Designing a minibinder against an Actinomycetes SH3 domain-containing protein

The target is the histone acetyltransferase Rv0428c-like SH3 domain-containing protein from Actinomycetes, or possibly one domain of it.

Target sequence: MDQKTYSCDSPNPPKLPWLEWKVGERVVLRYREPDGFYDALGEVLQVERDFVDIMTRKGKVRVPAQKMVTGKRVPPRRW

Starting binder sequence: MERLIRKVVREIKRELKKYKGKYLSYNIAWNIIFDVLFEAFPDADEIRVDMERKRGGLYIKIIIYLEGIGEIIPITFFVNFN

Nothing here has been measured: every structure and every effect on binding is a computed prediction.

Carrying p.Trp30Tyr and p.Val49Tyr, the binder is predicted to be greatly impaired relative to the starting design, which remains the incumbent, the best design so far. Trp30, on the binder's second helix, lies against target Val28, Arg30, Thr70, Gly71 and Lys72 and hydrogen-bonds to target Asp39. The smaller tyrosine keeps that bond but covers only target Arg30 and Thr70. On the binder's first strand, Tyr49 leans on target Arg30 but loses valine's backbone hydrogen bond to it. The binder shifts, and either replacement could be responsible.

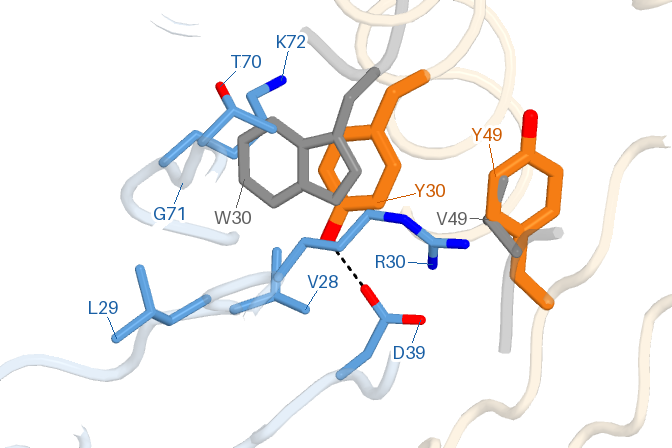
The replacements p.Trp30Tyr and p.Val49Tyr, old side chains gray and new ones orange, with target residues including Val28, Arg30, Asp39 and Thr70 in blue. Here and below, any dashes link polar atoms that lie close in one sampled model; the text counts only contacts that most of the models share.

The mutant with p.Ile28Thr, p.Asn31Arg and p.Glu46Gln, built from the incumbent, is the weaker binder in the model. Binder Asn31 hydrogen-bonds to target Lys72, whereas arginine, perhaps repelled by the like charge, bonds to the backbone of target Gly71. On the first strand, neutral Gln46 still reaches target Arg57 but gives up glutamate's salt bridges to target Arg57 and Lys58. Binder position 28 makes no lasting contact.

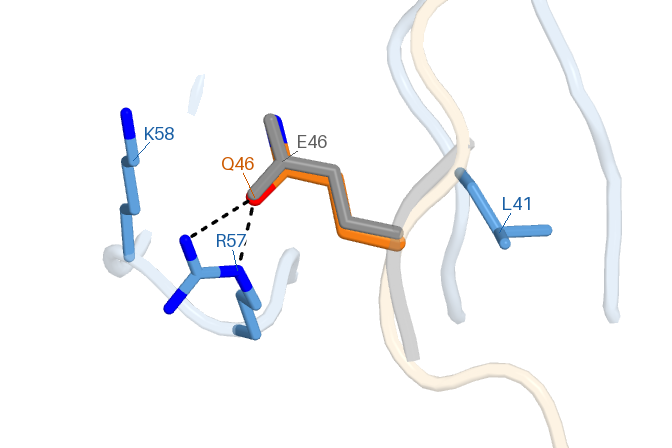
The replacement p.Glu46Gln beside target Leu41, Arg57 and Lys58.

Together, p.Ile5Thr and p.Asn31Ser make predicted binding essentially no different, so the incumbent stays. Position 5, on the binder's first helix, does not engage the target. Ser31 keeps asparagine's hydrogen bonds to target Lys72 without the close packing, suggesting that a small polar residue suffices.

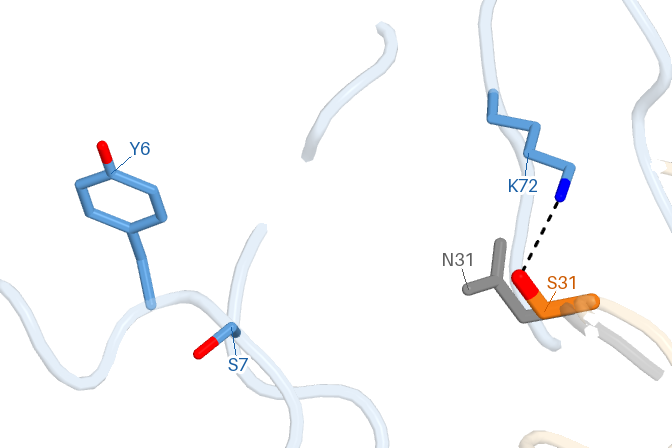
The replacement p.Asn31Ser with target Tyr6, Ser7 and Lys72.

In the presence of p.Ile28Gln, p.Trp30Ala and p.Ile32Phe, modelled binding appears sharply diminished. Binder positions 28 and 32 have no stable target partner before or after. Ala30 only grazes target Arg30 and Thr70 and loses the bond to target Asp39, and the binder moves. Removal of the broad indole ring is the likeliest cause, although this mutant does not isolate it.

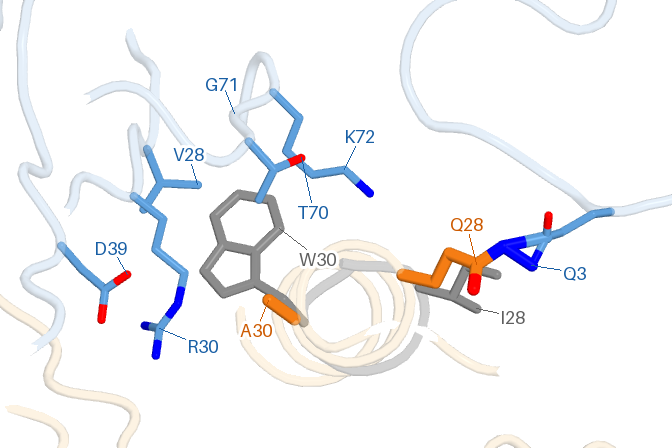
The replacements p.Trp30Ala and p.Ile28Gln with target residues including Val28, Arg30, Asp39 and Thr70.

Taken as a set, p.Asn27Leu, p.Asp35Glu and p.Met51Lys appear to disfavor binding in the prediction. On the second helix, Leu27 still rests on target Thr70 and Glu35 preserves the salt bridge to target Lys72. On the first strand, a methionine that skims target Arg30 becomes a positive charge close to it, plausibly a repulsion. Binder Asn31 also loses its hydrogen bonds to target Lys72.

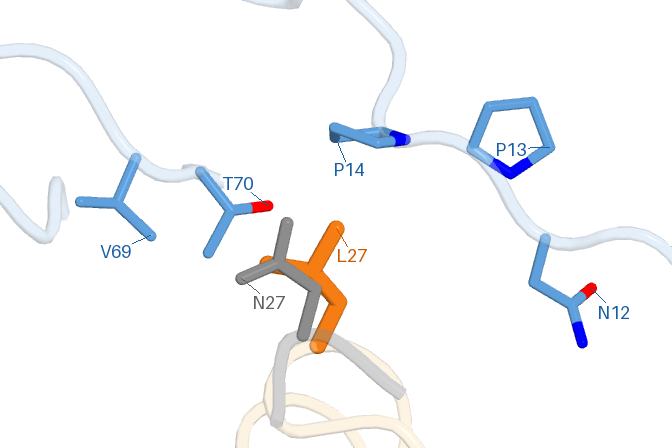
The replacement p.Asn27Leu with target residues including Val69 and Thr70.

With p.Ile32Met, p.Arg48Pro and p.Tyr65Glu introduced, predicted affinity falls steeply. In the incumbent, Ile32 has no steady partner, Arg48 brushes target Asp39, and Tyr65, on the second strand, lies against target Arg57. The mutant cannot be placed reliably, so its contacts are unknown. Proline lacks a backbone amide hydrogen and may disrupt the first strand.

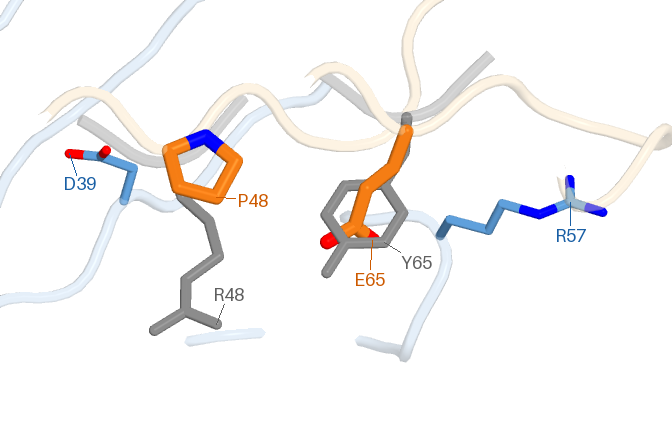
The replacements p.Arg48Pro and p.Tyr65Glu with target Asp39 and Arg57.

Carrying p.Pro42Ile, p.Asp43Gln and p.Glu46Gln, the binder is severely impaired in computed binding. In the loop after the second helix, positions 42 and 43 keep their hydrogen bonds to target Arg26 and Arg78, although Ile42 rests on target Pro75 instead of Arg78. Binder Gln46 leaves target Arg57 and Lys58 and merely grazes target Leu41. This again suggests that the basic patch prefers an acidic partner.

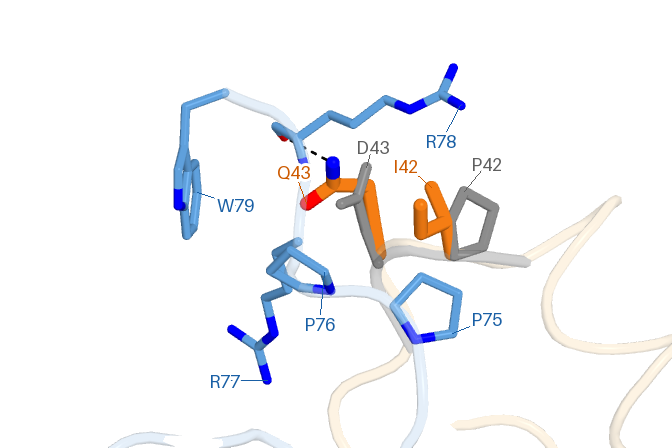
The replacements p.Pro42Ile and p.Asp43Gln beside target Pro75 through Trp79.

Built from the incumbent, the mutant with p.Glu15Phe and p.Phe34Gln is expected to be much the weaker binder. Position 15, on the first helix, makes no persistent contact. Phe34, a helical turn from binder Trp30, covers target Val28 and Asp39, while glutamine retains only the valine. A flexible polar chain is probably a poor substitute for a ring on this partly hydrophobic surface.

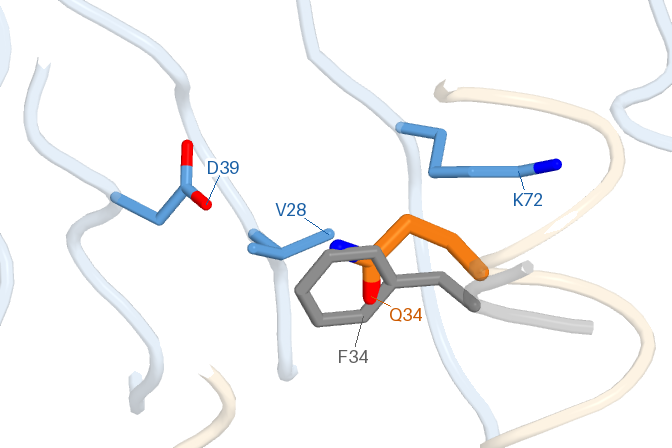
The replacement p.Phe34Gln with target Val28, Asp39 and Lys72.

The pair p.Tyr19Ser and p.Ile47Tyr makes predicted binding far weaker. Binder Ile47 lightly touches target Asp39 and Leu41. Tyrosine presses on that leucine, but the binder shifts and its Pro42 and Asp43 lose their contacts with target Arg78, so the ring may be too bulky. Binder position 19 has no steady target contact, though it could matter to the fold.

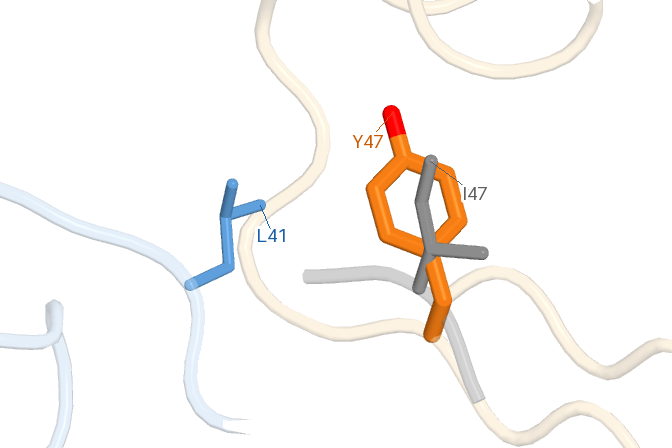
The replacement p.Ile47Tyr beside target Leu41.

In the presence of p.Asn31Val and p.Glu67Asp, computed binding appears about unaffected despite a shift in position, and neither is kept. Binder Asp67, in a loop, preserves the salt bridge to target Arg57. Binder Val31 sits against target Lys72 without hydrogen bonds, which suggests that those bonds are dispensable.

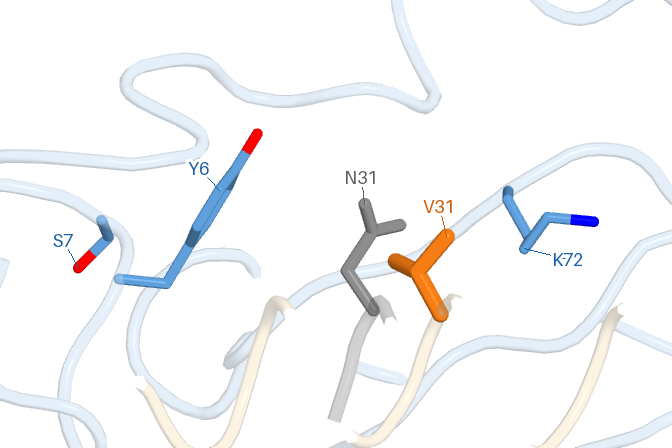
The replacement p.Asn31Val with target Tyr6, Ser7 and Lys72.

Taken together, p.Asn31Ile and p.Ile32Arg appear to disfavor modelled binding. Binder Ile31 loses target Lys72 altogether and only skims target Thr70, while binder Arg32 finds no lasting partner. Some contact with that lysine may be what matters at position 31, since serine and valine keep it and arginine and isoleucine do not.

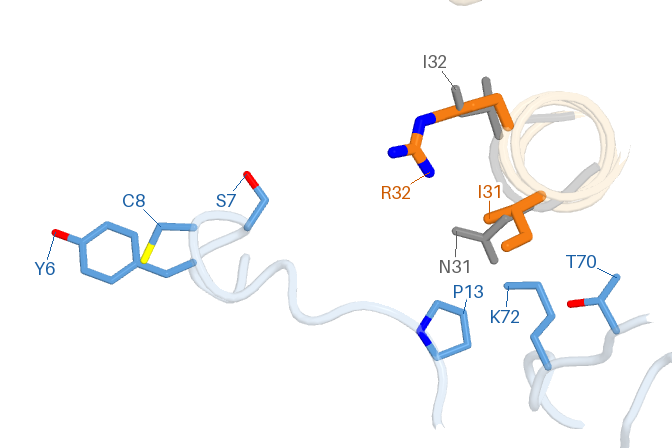
The replacements p.Asn31Ile and p.Ile32Arg with target residues including Thr70 and Lys72.

With p.Ile47Arg and p.Glu67Gln introduced, expected affinity drops sharply, and no dependable binding arrangement emerges. Judging from the incumbent, arginine would bring a long charged chain near the hydrophobic target Leu41, and glutamine would forfeit the salt bridge to target Arg57. Either could contribute.

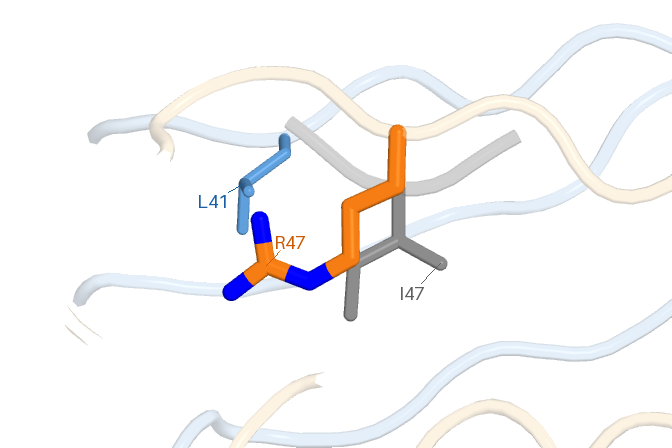
The replacement p.Ile47Arg beside target Leu41.

Carrying p.Asp43Asn and p.Arg48Gln, the binder is improved in predicted binding and becomes the incumbent. Asn43 keeps aspartate's hydrogen bond to the backbone of target Arg78, settles against that residue and adds a backbone bond to target Arg77. Where arginine hardly reached target Asp39, Gln48 bonds to its backbone and lies against target Tyr38 and Asp39. Binder Val49 also gains a backbone bond to that aspartate. Both loop and strand seem better seated, so the credit cannot be divided.

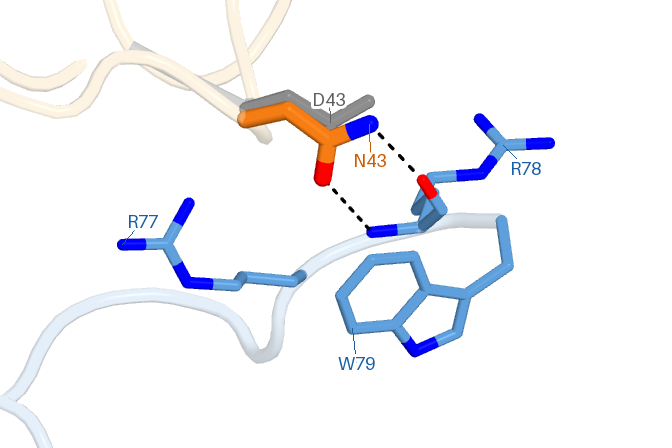
The replacement p.Asp43Asn with target Arg77, Arg78 and Trp79.

The mutant with p.Trp30Val, p.Asn43Gln and p.Asp45Glu, built from this incumbent, is by far the weaker binder in the prediction. Of tryptophan's partners, Val30 retains only target Arg30. Gln43 trades the hydrogen bonds to target Arg77 and Arg78 for contact with target Trp79. Glu45 keeps the salt bridge to target Arg77 but leaves target Arg57. The result fits a need for tryptophan, though the other losses may add to it.

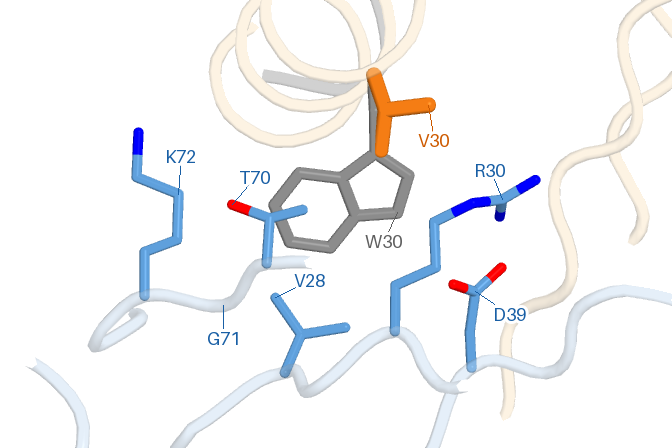
The replacement p.Trp30Val with target residues including Val28, Arg30, Asp39 and Lys72.

Combining p.Ala44Trp and p.Ile47Tyr makes computed binding much weaker, with no trustworthy placement on the target. In the incumbent, the loop residue Ala44 bonds through its backbone to target Arg26, and Ile47 lies near target Leu41. There may be too little room here for large aromatic rings.

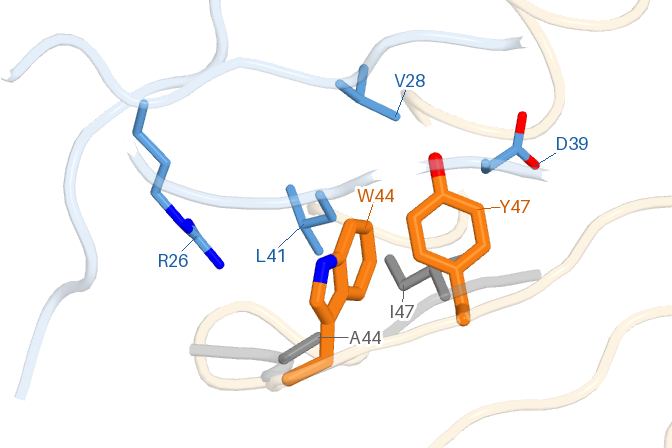
The replacements p.Ala44Trp and p.Ile47Tyr with target Arg26, Val28, Asp39 and Leu41.

In the presence of p.Lys20Arg, p.Phe38Leu and p.Gly68Arg, predicted binding appears enhanced, and all three pass into the incumbent. Binder position 20 makes no steady contact. On the second helix, Phe38 touches target Leu41, Val74 and Pro75, while leucine keeps only the valine. Binder Arg68 reaches target Trp79 from a loop where glycine had no partner, and arginine generally pairs well with aromatic rings. Elsewhere, binder Ile47 and Glu67 engage target Leu41 and Arg57, while binder Asn43 and Glu46 lose their links to target Arg77 and Lys58. No single replacement can claim the gain.

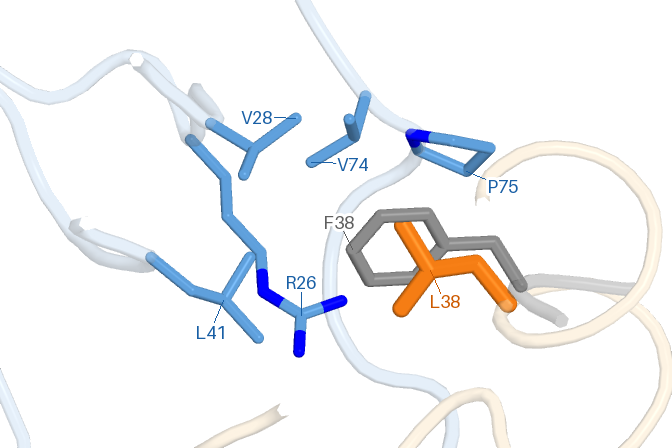
The replacement p.Phe38Leu with target residues including Leu41, Val74 and Pro75.

Taken as a pair, p.Asn31Ser and p.Tyr65Val appear to favor binding in the model, and both are carried forward. Ser31 again keeps the hydrogen bonds to target Lys72 with less packing, and Val65 rests on target Arg57 as tyrosine did. Binder Glu46 regains its salt bridge to target Lys58, which may help, but the replaced residues' own contacts do not explain the improvement.

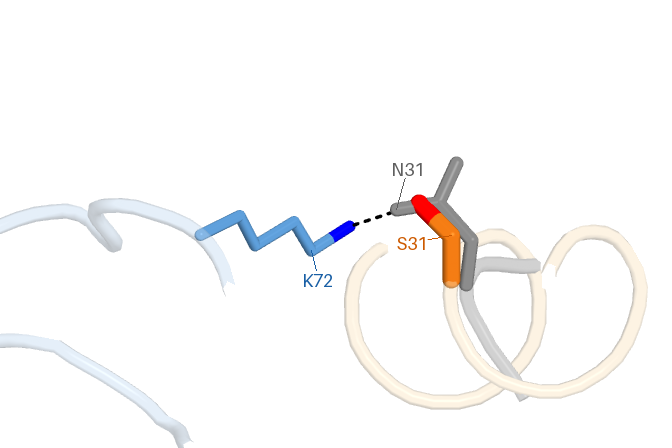
The replacement p.Asn31Ser beside target Lys72.

With p.Phe34Asp and p.Asn43Lys introduced, modelled affinity falls heavily, and the binder's position becomes uncertain. The incumbent's contacts suggest charge repulsion: aspartate replaces a ring lying on target Val28 and Asp39, and lysine replaces a neutral residue bonded to target Arg77 and Arg78.

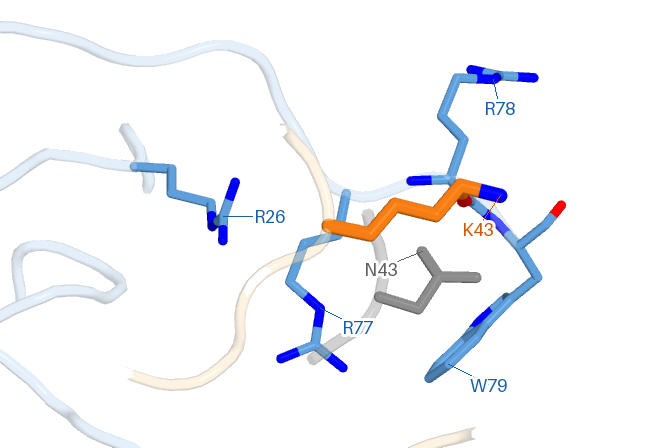
The replacement p.Asn43Lys with target Arg26, Arg77, Arg78 and Trp79.

Carrying p.Trp30Gln and p.Ile47Tyr, the binder is predicted to be greatly impaired relative to the incumbent, and no reliable complex is found. Glutamine could in principle bond to target Asp39, but it lacks tryptophan's broad surface, and tyrosine may crowd target Leu41 where isoleucine fits.

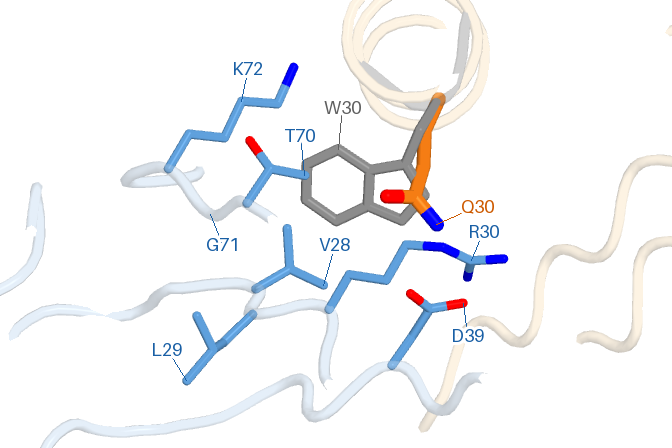
The replacement p.Trp30Gln, with the mutant overlaid on the incumbent's pose, among target residues including Val28, Arg30, Asp39 and Thr70.

The best design overall carries p.Lys20Arg, p.Asn31Ser, p.Phe38Leu, p.Asp43Asn, p.Arg48Gln, p.Tyr65Val and p.Gly68Arg. It is predicted to bind far better than the starting design, with a confidently modelled interface.

Final binder sequence: MERLIRKVVREIKRELKKYRGKYLSYNIAWSIIFDVLLEAFPNADEIQVDMERKRGGLYIKIIIVLERIGEIIPITFFVNFN

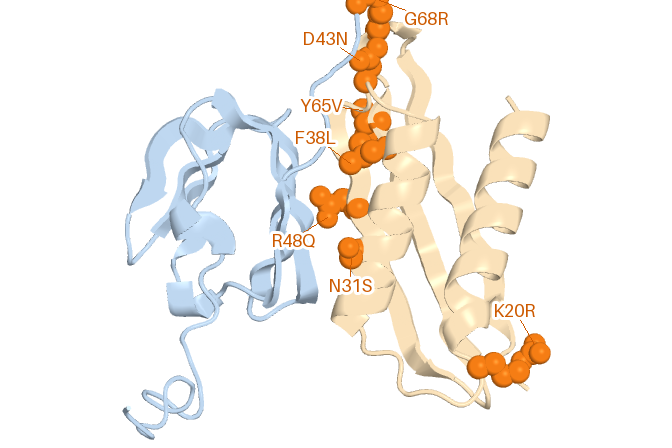
The whole final complex, target pale blue and binder pale orange, with side chains that differ from the start as orange spheres.

Because every mutant combines replacements, the preferences at single positions remain inferences. The predictions favor a helix that lays Trp30 and Phe34 over the target strands around Val28 and Asp39, with binder Leu38 against target Leu41 and Val74. They favor meeting target Lys72 with a compact residue at binder position 31 and an acid at 35. In the following loop and strand, they favor Pro42 and Ala44 bonding through the backbone to target Arg26, isoleucine at 47 against target Leu41, and the neutral amides Asn43 and Gln48 bonding to the target backbone at Arg78 and Asp39. Acids at binder positions 45, 46 and 67 complement target Arg77, Arg57 and Lys58, valine suffices at binder position 65, and binder Arg68 reaches target Trp79.

The predictions argue against shrinking binder Trp30, making position 34 polar, adding bulk at 44 or 47, placing proline at 48, neutralizing the acids at 46 and 67, or putting lysine at 43 or 51, next to the target's arginines.